Changes to an antibody Fv against a Bacillota nucleotidyl transferase domain protein

Target, a polymerase nucleotidyl transferase domain-containing protein from Bacillota: MCDKTQLDIILRQISDYSKELFGDKFKNIILYGSCARGDYDEESDIDIMIMVDMPKDELYKYRKFITDFCADLDLENNVFLSPKLQSLPFFNEWKNTLPFYQNVIKDGVLYA

Starting Fv, numbered sequentially along each chain: VH: QVQLVQSGAEVKKPGASVKVSCKASGYTFDYYFMHWVRQAPGQGLEWIGKIIPLLGTTHFNQKFEDRATLTVDRSTSTVYMELSSLRSEDTAVYYCAKRYLLQLKYWGQGTTVTVSS VL: DIQMTQSPSSLSASVGDRVTITCRTSGNIGISLAWYQQKPGKAPKLLIYNANTLADAVPSRFSGSGSGTDYTLTISSLQPEDFATYYCQHTYNYPWTFGGGTKVEIK

Predicted complex (target, then binder):
């Protein structure tokens, strides 16, 4: 479900939490998938990419922080968040090669 | 069930230090912020600071930054709050509280610290 | 630091009365506001967060409203167990600060 008011409240909380975990290495959140394209339904996941200026191999230890926080948000808001914790260096290296990253660039909506 | 059990009451003289413990259970200790809040007798609540156990990262209210220390023992799921150079105005009940999302939902029972000459 | 000004500092009311407590902030905190109830000798209990969302197991007679700098906690029909002190608190940035409290006494 992608009610704009609810989504803004959710994304702000994820942004605030990401700033706490990553400080200045947190860059932005990108909404992608059906919510970004506007072709969602009531059962659609909310697909988000959390961009962090950190090497991929350092980032994986933060995954549980993000998934636990988003699971708590799912319960509070009755939504289905699908967070992806994304290395900025890795994204930049592969963005012209990987179809998924090309789709995020094409269709994604930057949240700041 | 989330439980936070704090150490017992302390009586200290001015200039001394106090170390209060908060033993946590019922959740994955490493991944949730633990906050500390105090309340002087008949007064309101004052935020001291927070720690994230896995990373050891802390953030303090500037008022306490030079006197407060937060540490963890991950093997016992315990957070320690130490306040040094105690003054009579540090007399208060000290609470630990576990973060849920961006709110303080689960609180310890409180530890009374009395500073008197 | 964001200052939290709570009013009144105390009030007396009868069972069944509508009670309103206000919290005013020195800067815009959006909806990043929580309300706590504290009974004597007990830790604070979270009542409301995000300005108007009831915490788990909180009776529906409690409600919150406001955004920006002006916020209200309302008890629609005061009950004997609502004798307590109430605090607002912001979560917008650090340090987190609390209002001075409102003591509610039942006549």
């Amino acid at each position: 479900m992608c009610d704009k008011t609810q989504l803004d409240i959710i994304l702000r909380q994820i942004s605030d939490y990401s700033k706490e975990l990553f400080g200045d290495k947190f860059k932005n959140i990108i909404l992608y998938g059906s919510c970004a394209r506007g072709d969602y339904d009531e059962e659609s996941d909310i697909d988000i990419m959390i961009m962090v200026d950190m090497p991929k191999d350092e980032l994986y230890k933060y995954r549980k922080f993000i998934t636990d926080f988003c699971a708590d948000l799912d319960l509070e808001n009755n939504v289905f968040l699908s967070p992806k914790l994304q290395s900025l260096p890795f994204f930049n290296e592969w963005k012209n090669t990987l179809p998924f990253y090309q789709n995020v660039i094409k269709d994604g909506v930057l949240y700041a | 069930q989330v439980q936070l059990v704090q150490s017992g009451a302390e009586v200290k003289k001015p200039g001394a230090s106090v170390k209060v413990s908060c033993k946590a259970s019922g959740y994955t200790f490493d991944y949730y912020f633990m906050h500390w809040v105090r309340q002087a007798p008949g007064q309101g609540l004052e935020w001291i600071g927070k720690i994230i156990p896995l990373l050891g990262t802390t953030h303090f209210n500037q008022k306490f930054e030079d006197r407060a220390t937060l540490t963890v023992d991950r093997s016992t799921s315990t957070v320690y709050m130490e306040l040094s150079s105690l003054r009579s105005e540090d007399t208060a009940v000290y609470y630990c509280a576990k973060r849920y999302l961006l709110q303080l939902k689960y609180w310890g029972q409180g530890t009374t610290v009395t500073v008197s000459s | 630091d964001i200052q939290m000004t709570q009013s009144p500092s105390s009030l007396s009311a009868s069972v069944g009365d509508r009670v309103t407590i206000t919290c005013r902030t020195s800067g815009n905190i959006g909806i990043s506001l929580a309300w706590y109830q504290q009974k004597p000798g007990k830790a604070p209990k979270l009542l409301i967060y995000n300005a108007n969302t009831l915490a788990d197991a909180v009776p529906s007679r409690f409600s919150g409203s406001g955004s920006g700098t002006d916020y209200t906690l309302t008890i629609s029909s005061l009950q004997p167990e609502d004798f307590a002190t109430y605090y607002c608190q912001h979560t917008y940035n650090y340090p987190w600060t609390f209002g001075g409290g409102t003591k509610v006494e039942i006549k």

Every structure and binding outcome described here was predicted by computation, not measured.

Mutant 1. Four swaps were made together: heavy-chain Tyr31 to Ala, Leu55 to Met and Tyr100 to Thr, and light-chain Tyr92 to Phe. Tyr31 had rested against the target's Lys64 and Phe65, Leu55 against its Tyr62 and Phe65, and Tyr100 against its Asp72 and Glu76, with a hydrogen bond to the latter. Tyr92 had only grazed target Arg12. The mutant ranked far worse than the starting design, which remained the reference, the best design so far. No reliable binding arrangement emerged. Losing two contacting rings may have stripped away too much surface, but no single swap could be blamed.

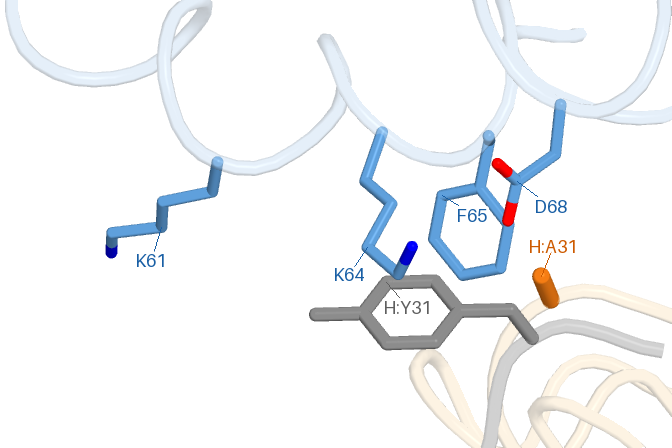
Heavy-chain Tyr31 to Ala near target Lys61, Lys64, Phe65 and Asp68, with the old side chain gray, the new one orange and target residues blue. The close-ups each come from a single predicted structure, whose polar contacts are dashed; the text follows the consensus of the predictions, so the two can differ.

Mutant 2. Heavy-chain Leu101 to Trp changed a CDR-H3 residue that had nestled among the target's Phe69, Asp72, Leu73 and Glu76. Computed binding went down sharply, and the swap was discarded. The complex could not be modelled with confidence. Tryptophan is hydrophobic like leucine, but its broad, rigid rings were probably too bulky for this space.

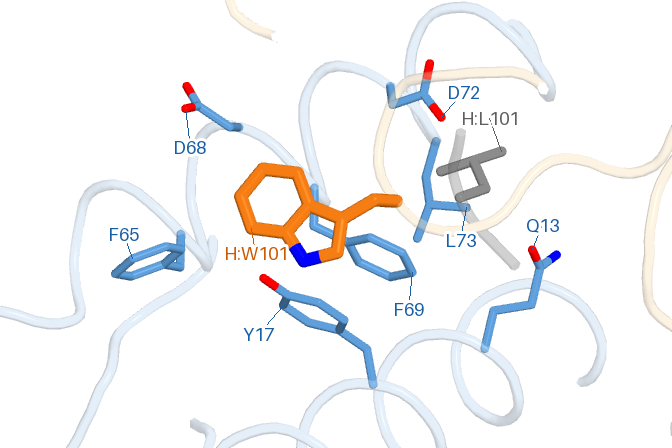
Heavy-chain Leu101 to Trp, with target Phe69, Asp72 and Leu73 among its neighbors.

Mutant 3. Heavy-chain Tyr31 to Asp replaced the CDR-H1 ring that had lain against the target's Lys64 and Phe65. This was predicted to diminish binding greatly, so the reference stood. The antibody's placement became uncertain. Although aspartate can pair with lysine, a short, charged side chain probably could not replace a ring covering phenylalanine and the hydrocarbon stem of lysine.

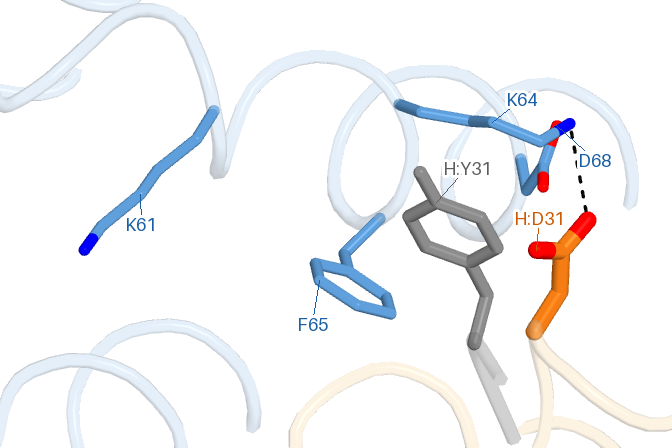
Heavy-chain Tyr31 to Asp beside target Lys64, Phe65 and Asp68.

Mutant 4. Heavy-chain Tyr31 to Phe removed just the hydroxyl from the same ring, next to the target's Lys64 and Phe65. The mutant was superior by the score and became the reference. Phe31 kept both partners, suggesting that the ring was the useful part of the tyrosine. The unchanged contacts did not explain the gain itself.

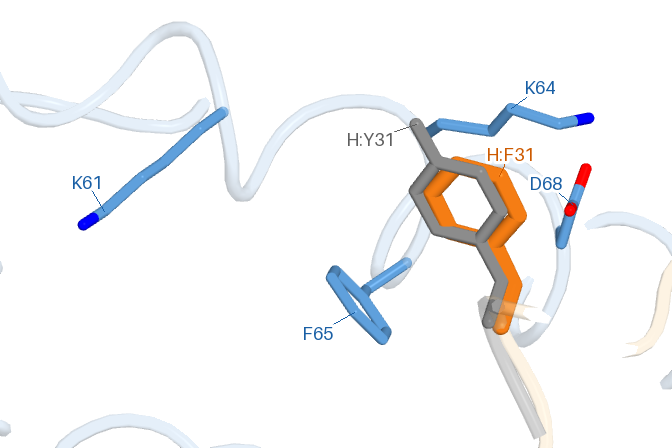
Heavy-chain Tyr31 to Phe beside target Lys64, Phe65 and Asp68.

Mutant 5. Heavy-chain Gln103 to Arg altered a CDR-H3 residue with no consistent partner on the target. Computed binding stayed about level, and the swap was not kept. Arg103 formed a salt bridge with target Glu76, while heavy-chain Leu101 lost its contact with that glutamate. The two effects may have cancelled, and exposed salt bridges often add little because water already stabilizes both charges.

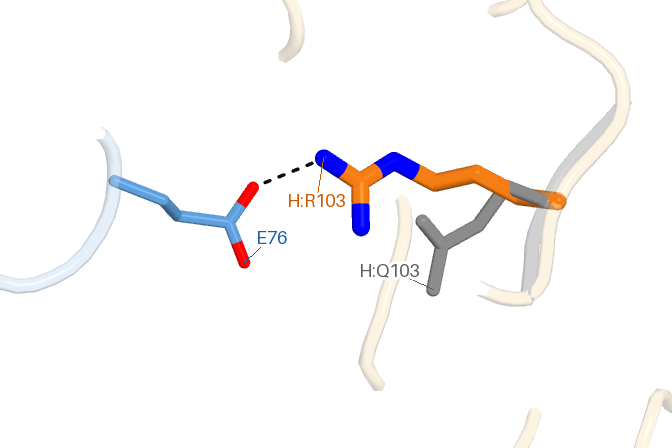
Heavy-chain Gln103 to Arg, shown with target Glu76.

Mutant 6. Heavy-chain Leu101 to Arg put a positive charge where leucine had met the target's Phe69, Asp72, Leu73 and Glu76. The swap was expected to reduce affinity severely and was dropped. No trustworthy complex was predicted. Despite the nearby acids, a long, charged side chain was probably a poor partner for the hydrophobic Phe69 and Leu73.

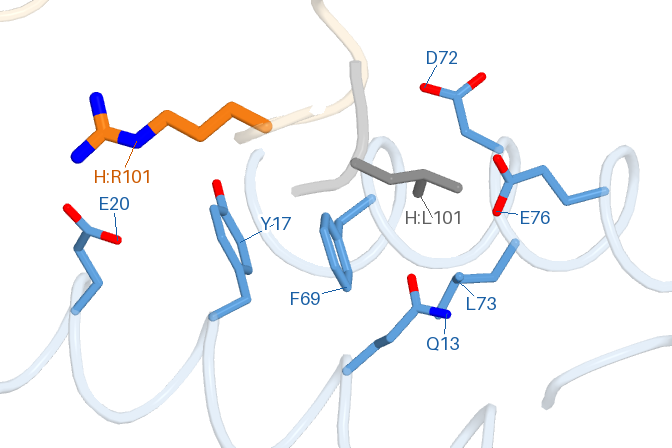
Heavy-chain Leu101 to Arg near target Phe69, Asp72, Leu73 and Glu76.

Mutant 7. Light-chain Asn50 to Ser shortened a CDR-L2 residue that had only brushed the target's Ile9 and Gln13. It ranked much worse, leaving the reference unchanged. Ser50 made no lasting contact with the target. Such faint lost contacts hardly explained so large a drop, though asparagine may also have supported the neighboring loops.

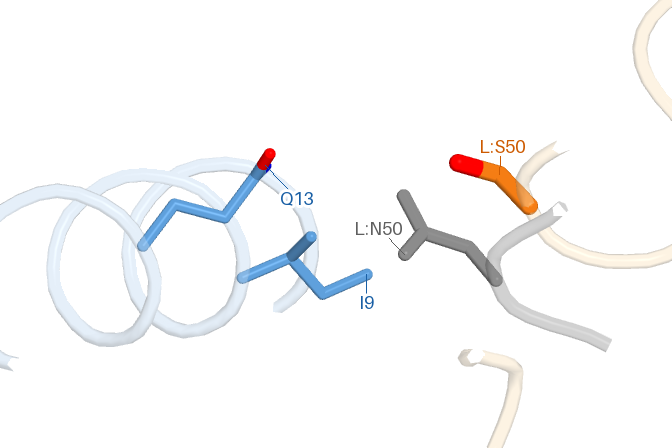
Light-chain Asn50 to Ser, shown with target Ile9 and Gln13.

Mutant 8. Heavy-chain Arg99 to Pro replaced a CDR-H3 residue that had formed a salt bridge with the target's Glu20. Computed binding went down, and Arg99 was retained. Pro99 did not engage the target, and heavy-chain Tyr32 also lost a hydrogen bond to target Asp72. The missing charge pair was a likely cause, although proline restricts the backbone and may have reshaped the loop too.

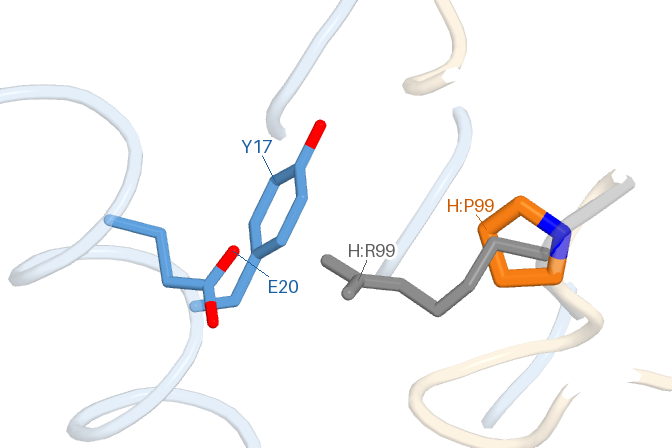
Heavy-chain Arg99 to Pro near target Tyr17 and Glu20.

Mutant 9. Light-chain Ser32 to Arg lengthened a CDR-L1 residue that had been in marginal contact with the target's Arg12. The mutant was far inferior by the score and was set aside. Arg32 did form a salt bridge with target Asp16, so the new contact did not account for the result. Crowding, or repulsion from target Arg12, may have outweighed it.

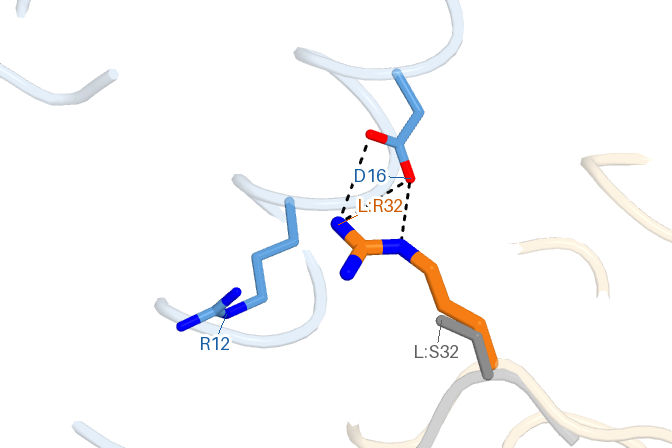
Light-chain Ser32 to Arg, shown with target Arg12 and Asp16.

Mutant 10. Heavy-chain Leu102 to Phe enlarged a CDR-H3 residue that, in the reference, had lain against the target's Gln13 and Asp16. The swap was predicted to boost binding and joined Phe31 in the new reference. Phe102 kept those partners and also reached target Tyr17 and Phe69. Its ring probably filled the space beside these aromatic residues more fully, enough to offset the loss of the hydrogen bond from heavy-chain Tyr32 to target Asp72.

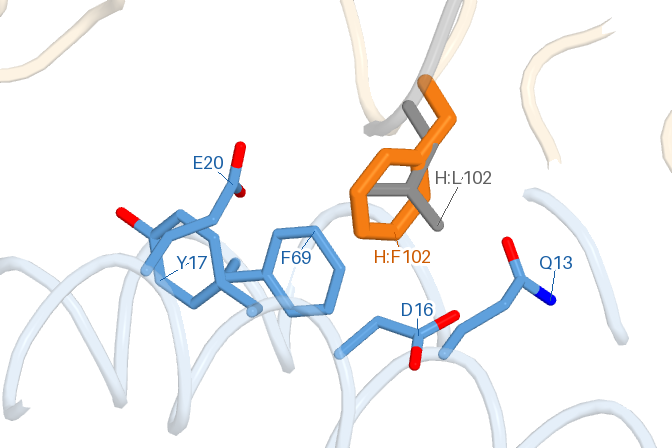
Heavy-chain Leu102 to Phe among target Gln13, Asp16, Tyr17, Glu20 and Phe69.

Mutant 11. This mutant combined heavy-chain Phe31 to Tyr, Tyr100 to Lys and Phe102 to Leu with light-chain Tyr92 to Lys. On the target, Phe31 had touched Lys64 and Phe65, Tyr100 had touched Asp72 and hydrogen-bonded to Glu76, Phe102 had met Gln13, Asp16, Tyr17 and Phe69, and Tyr92 had leaned on Arg12. The combination ranked worse and was not carried forward. Tyr31 preserved its position's contacts, but Lys100 only skimmed the two acids, Leu102 held only Gln13, and Lys92 had no stable partner. Giving up the ring at 102 plausibly contributed, given mutant 10, though the effects could not be separated here.

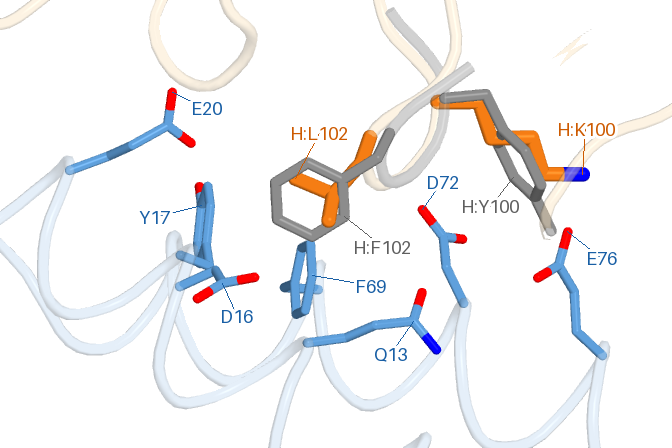
Heavy-chain Phe102 to Leu and Tyr100 to Lys, with target Gln13, Tyr17, Phe69, Asp72 and Glu76.

Mutant 12. Heavy-chain Phe31 to Tyr and Tyr100 to Lys were now paired with light-chain Ser32 to Thr and Tyr94 to Asp. Phe31 had contacted the target's Lys64 and Phe65, and Tyr100 its Asp72 and Glu76. Ser32 had lacked a regular partner in this reference, while Tyr94 had hydrogen-bonded to target Glu20. Computed binding went up, and all four swaps entered the reference. Tyr31 kept the same partners, Lys100 lay against Asp72 without the hydrogen bond to Glu76, and Thr32 stayed clear of the target. Asp94 sat close to the like-charged Glu20, normally an unfavorable arrangement. These contacts did not explain the gain, and no swap could be credited alone. The two heavy-chain swaps also appeared in mutant 11, so the company they kept evidently mattered.

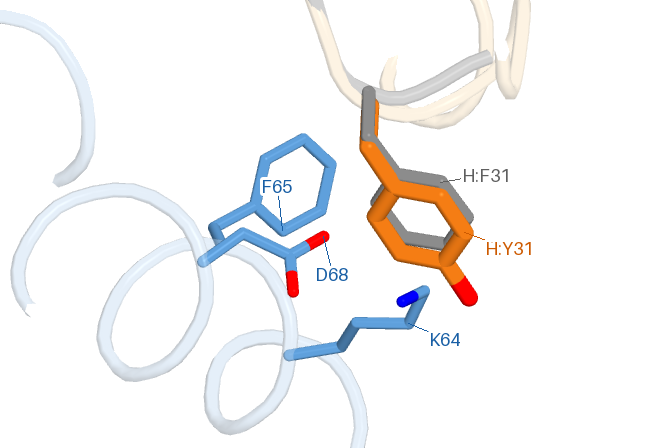
Heavy-chain Phe31 to Tyr beside target Lys64, Phe65 and Asp68.

Mutant 13. The swaps were heavy-chain Leu54 to Trp and Phe102 to Tyr, with light-chain Ile31 to Leu and Tyr92 to Gly. Leu54 had touched the target's Phe65, and Phe102 its Gln13, Asp16, Tyr17 and Phe69, while Ile31 had covered its Ile9 and Tyr92 its Arg12. Together the swaps were expected to reduce affinity, and none was kept. Trp54 additionally reached target Lys61. Tyr102 retained the ring's contacts and hydrogen-bonded to target Glu20 and the backbone of Tyr17, and light-chain Asn50 gained a hydrogen bond to target Gln13. However, Leu31 only grazed Ile9, and Gly92 traded Arg12 for a faint contact with Asp16. Looser light-chain packing, or the cost of burying a hydroxyl, may have outweighed the additions.

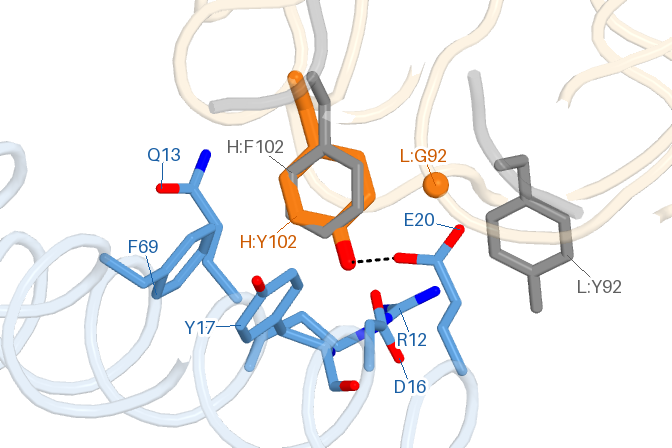
Heavy-chain Phe102 to Tyr and light-chain Tyr92 to Gly, with target Arg12, Asp16, Tyr17, Glu20 and Phe69.

Mutant 14. Heavy-chain Leu101 to Gln placed a polar residue of similar size where leucine had contacted the target's Phe69, Asp72, Leu73 and Glu76. By the score it was greatly inferior, so leucine stayed. Gln101 still touched Phe69 and hydrogen-bonded to Glu76, but lost Asp72 and Leu73. Elsewhere, heavy-chain Phe33 lost target Tyr17, and heavy-chain Leu55 picked up target Lys61. The hydrogen bond was probably poor compensation for a snug hydrophobic fit.

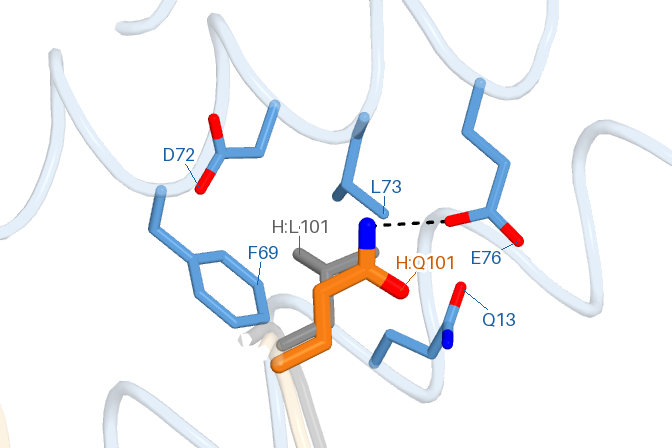
Heavy-chain Leu101 to Gln near target Phe69, Asp72, Leu73 and Glu76.

Mutant 15. Heavy-chain Tyr31 to Asp, Pro53 to Val and Leu101 to Tyr accompanied light-chain Ile29 to Val. Tyr31 had rested on the target's Lys64 and Phe65, and Leu101 on its Phe69, Asp72, Leu73 and Glu76, whereas Pro53 and Ile29 had no persistent target contacts. Computed binding fell steeply, and the reference was retained. The prediction did not settle on a dependable complex. Asp31 and a large ring at 101 were likely suspects, given mutants 3 and 2, but neither was isolated here.

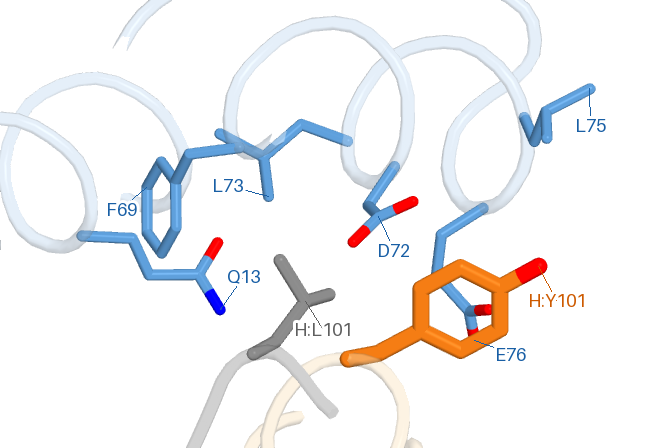
Heavy-chain Leu101 to Tyr, with target Phe69, Asp72, Leu73 and Glu76.

Mutant 16. Heavy-chain Thr57 to Lys, Leu101 to Ser and Phe102 to Lys came with light-chain Tyr49 to Lys. Thr57 had brushed the target's Glu20, Leu101 had met its Phe69, Asp72, Leu73 and Glu76, and Phe102 its Gln13, Asp16, Tyr17 and Phe69. Tyr49, a framework residue, had lain against target Glu76 and hydrogen-bonded to it. The mutant ranked far worse and was discarded. Its position on the target could not be predicted reliably. Removing both hydrophobic residues from the CDR-H3 tip probably cost more than lysines near acidic residues could repay, though individual effects remained unknown.

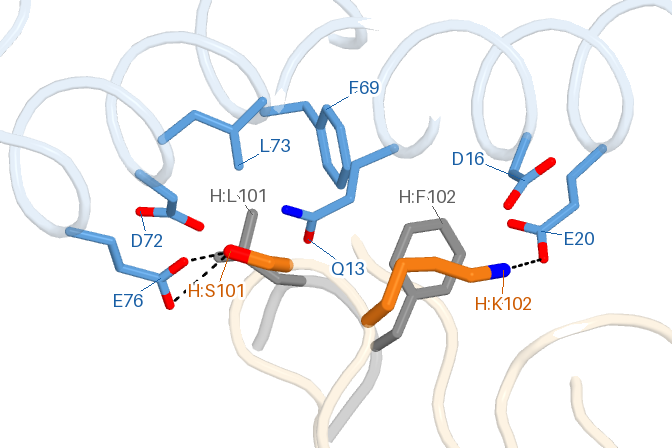
Heavy-chain Leu101 to Ser and Phe102 to Lys, with target Asp16, Glu20, Phe69, Leu73 and Glu76.

The best design overall was mutant 12, which ranked far better than the start and had a confidently predicted interface. It differed from the start by heavy-chain Tyr100 to Lys and Leu102 to Phe, and light-chain Ser32 to Thr and Tyr94 to Asp. Heavy-chain position 31 had returned to tyrosine.

Final sequence: VH: QVQLVQSGAEVKKPGASVKVSCKASGYTFDYYFMHWVRQAPGQGLEWIGKIIPLLGTTHFNQKFEDRATLTVDRSTSTVYMELSSLRSEDTAVYYCAKRKLFQLKYWGQGTTVTVSS VL: DIQMTQSPSSLSASVGDRVTITCRTSGNIGITLAWYQQKPGKAPKLLIYNANTLADAVPSRFSGSGSGTDYTLTISSLQPEDFATYYCQHTYNDPWTFGGGTKVEIK

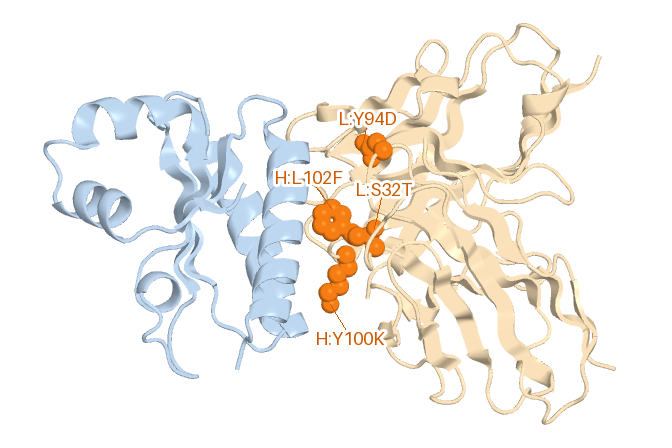
The whole final complex, with the target pale blue, the antibody pale orange and side chains that differ from the start as orange spheres.

On this helical face of the target, the predictions favored well-fitted hydrophobic side chains. Heavy-chain 101 did best as leucine against target Phe69 and Leu73, and heavy-chain 102 did better as phenylalanine than as leucine, reaching target Tyr17 and Phe69. Heavy-chain 31 favored an aromatic ring, Phe or Tyr, over target Lys64 and Phe65. Heavy-chain Ile52, Leu54 and Leu55 also covered Phe65, and heavy-chain Phe33 covered target Tyr17, though none was tested alone.

Around that core, the favored design kept heavy-chain Lys50 and Arg99 paired with target Glu20, and light-chain Tyr49 hydrogen-bonded to target Glu76. It also kept light-chain Ile31 and Tyr92 against target Ile9 and Arg12, along with light-chain Asn50. The predictions argued against bulky, polar or charged residues at heavy-chain 101, aspartate at heavy-chain 31, proline at heavy-chain 99, arginine at light-chain 32 and serine at light-chain 50. They gave no support for adding a salt bridge or hydrogen bond at the expense of close packing.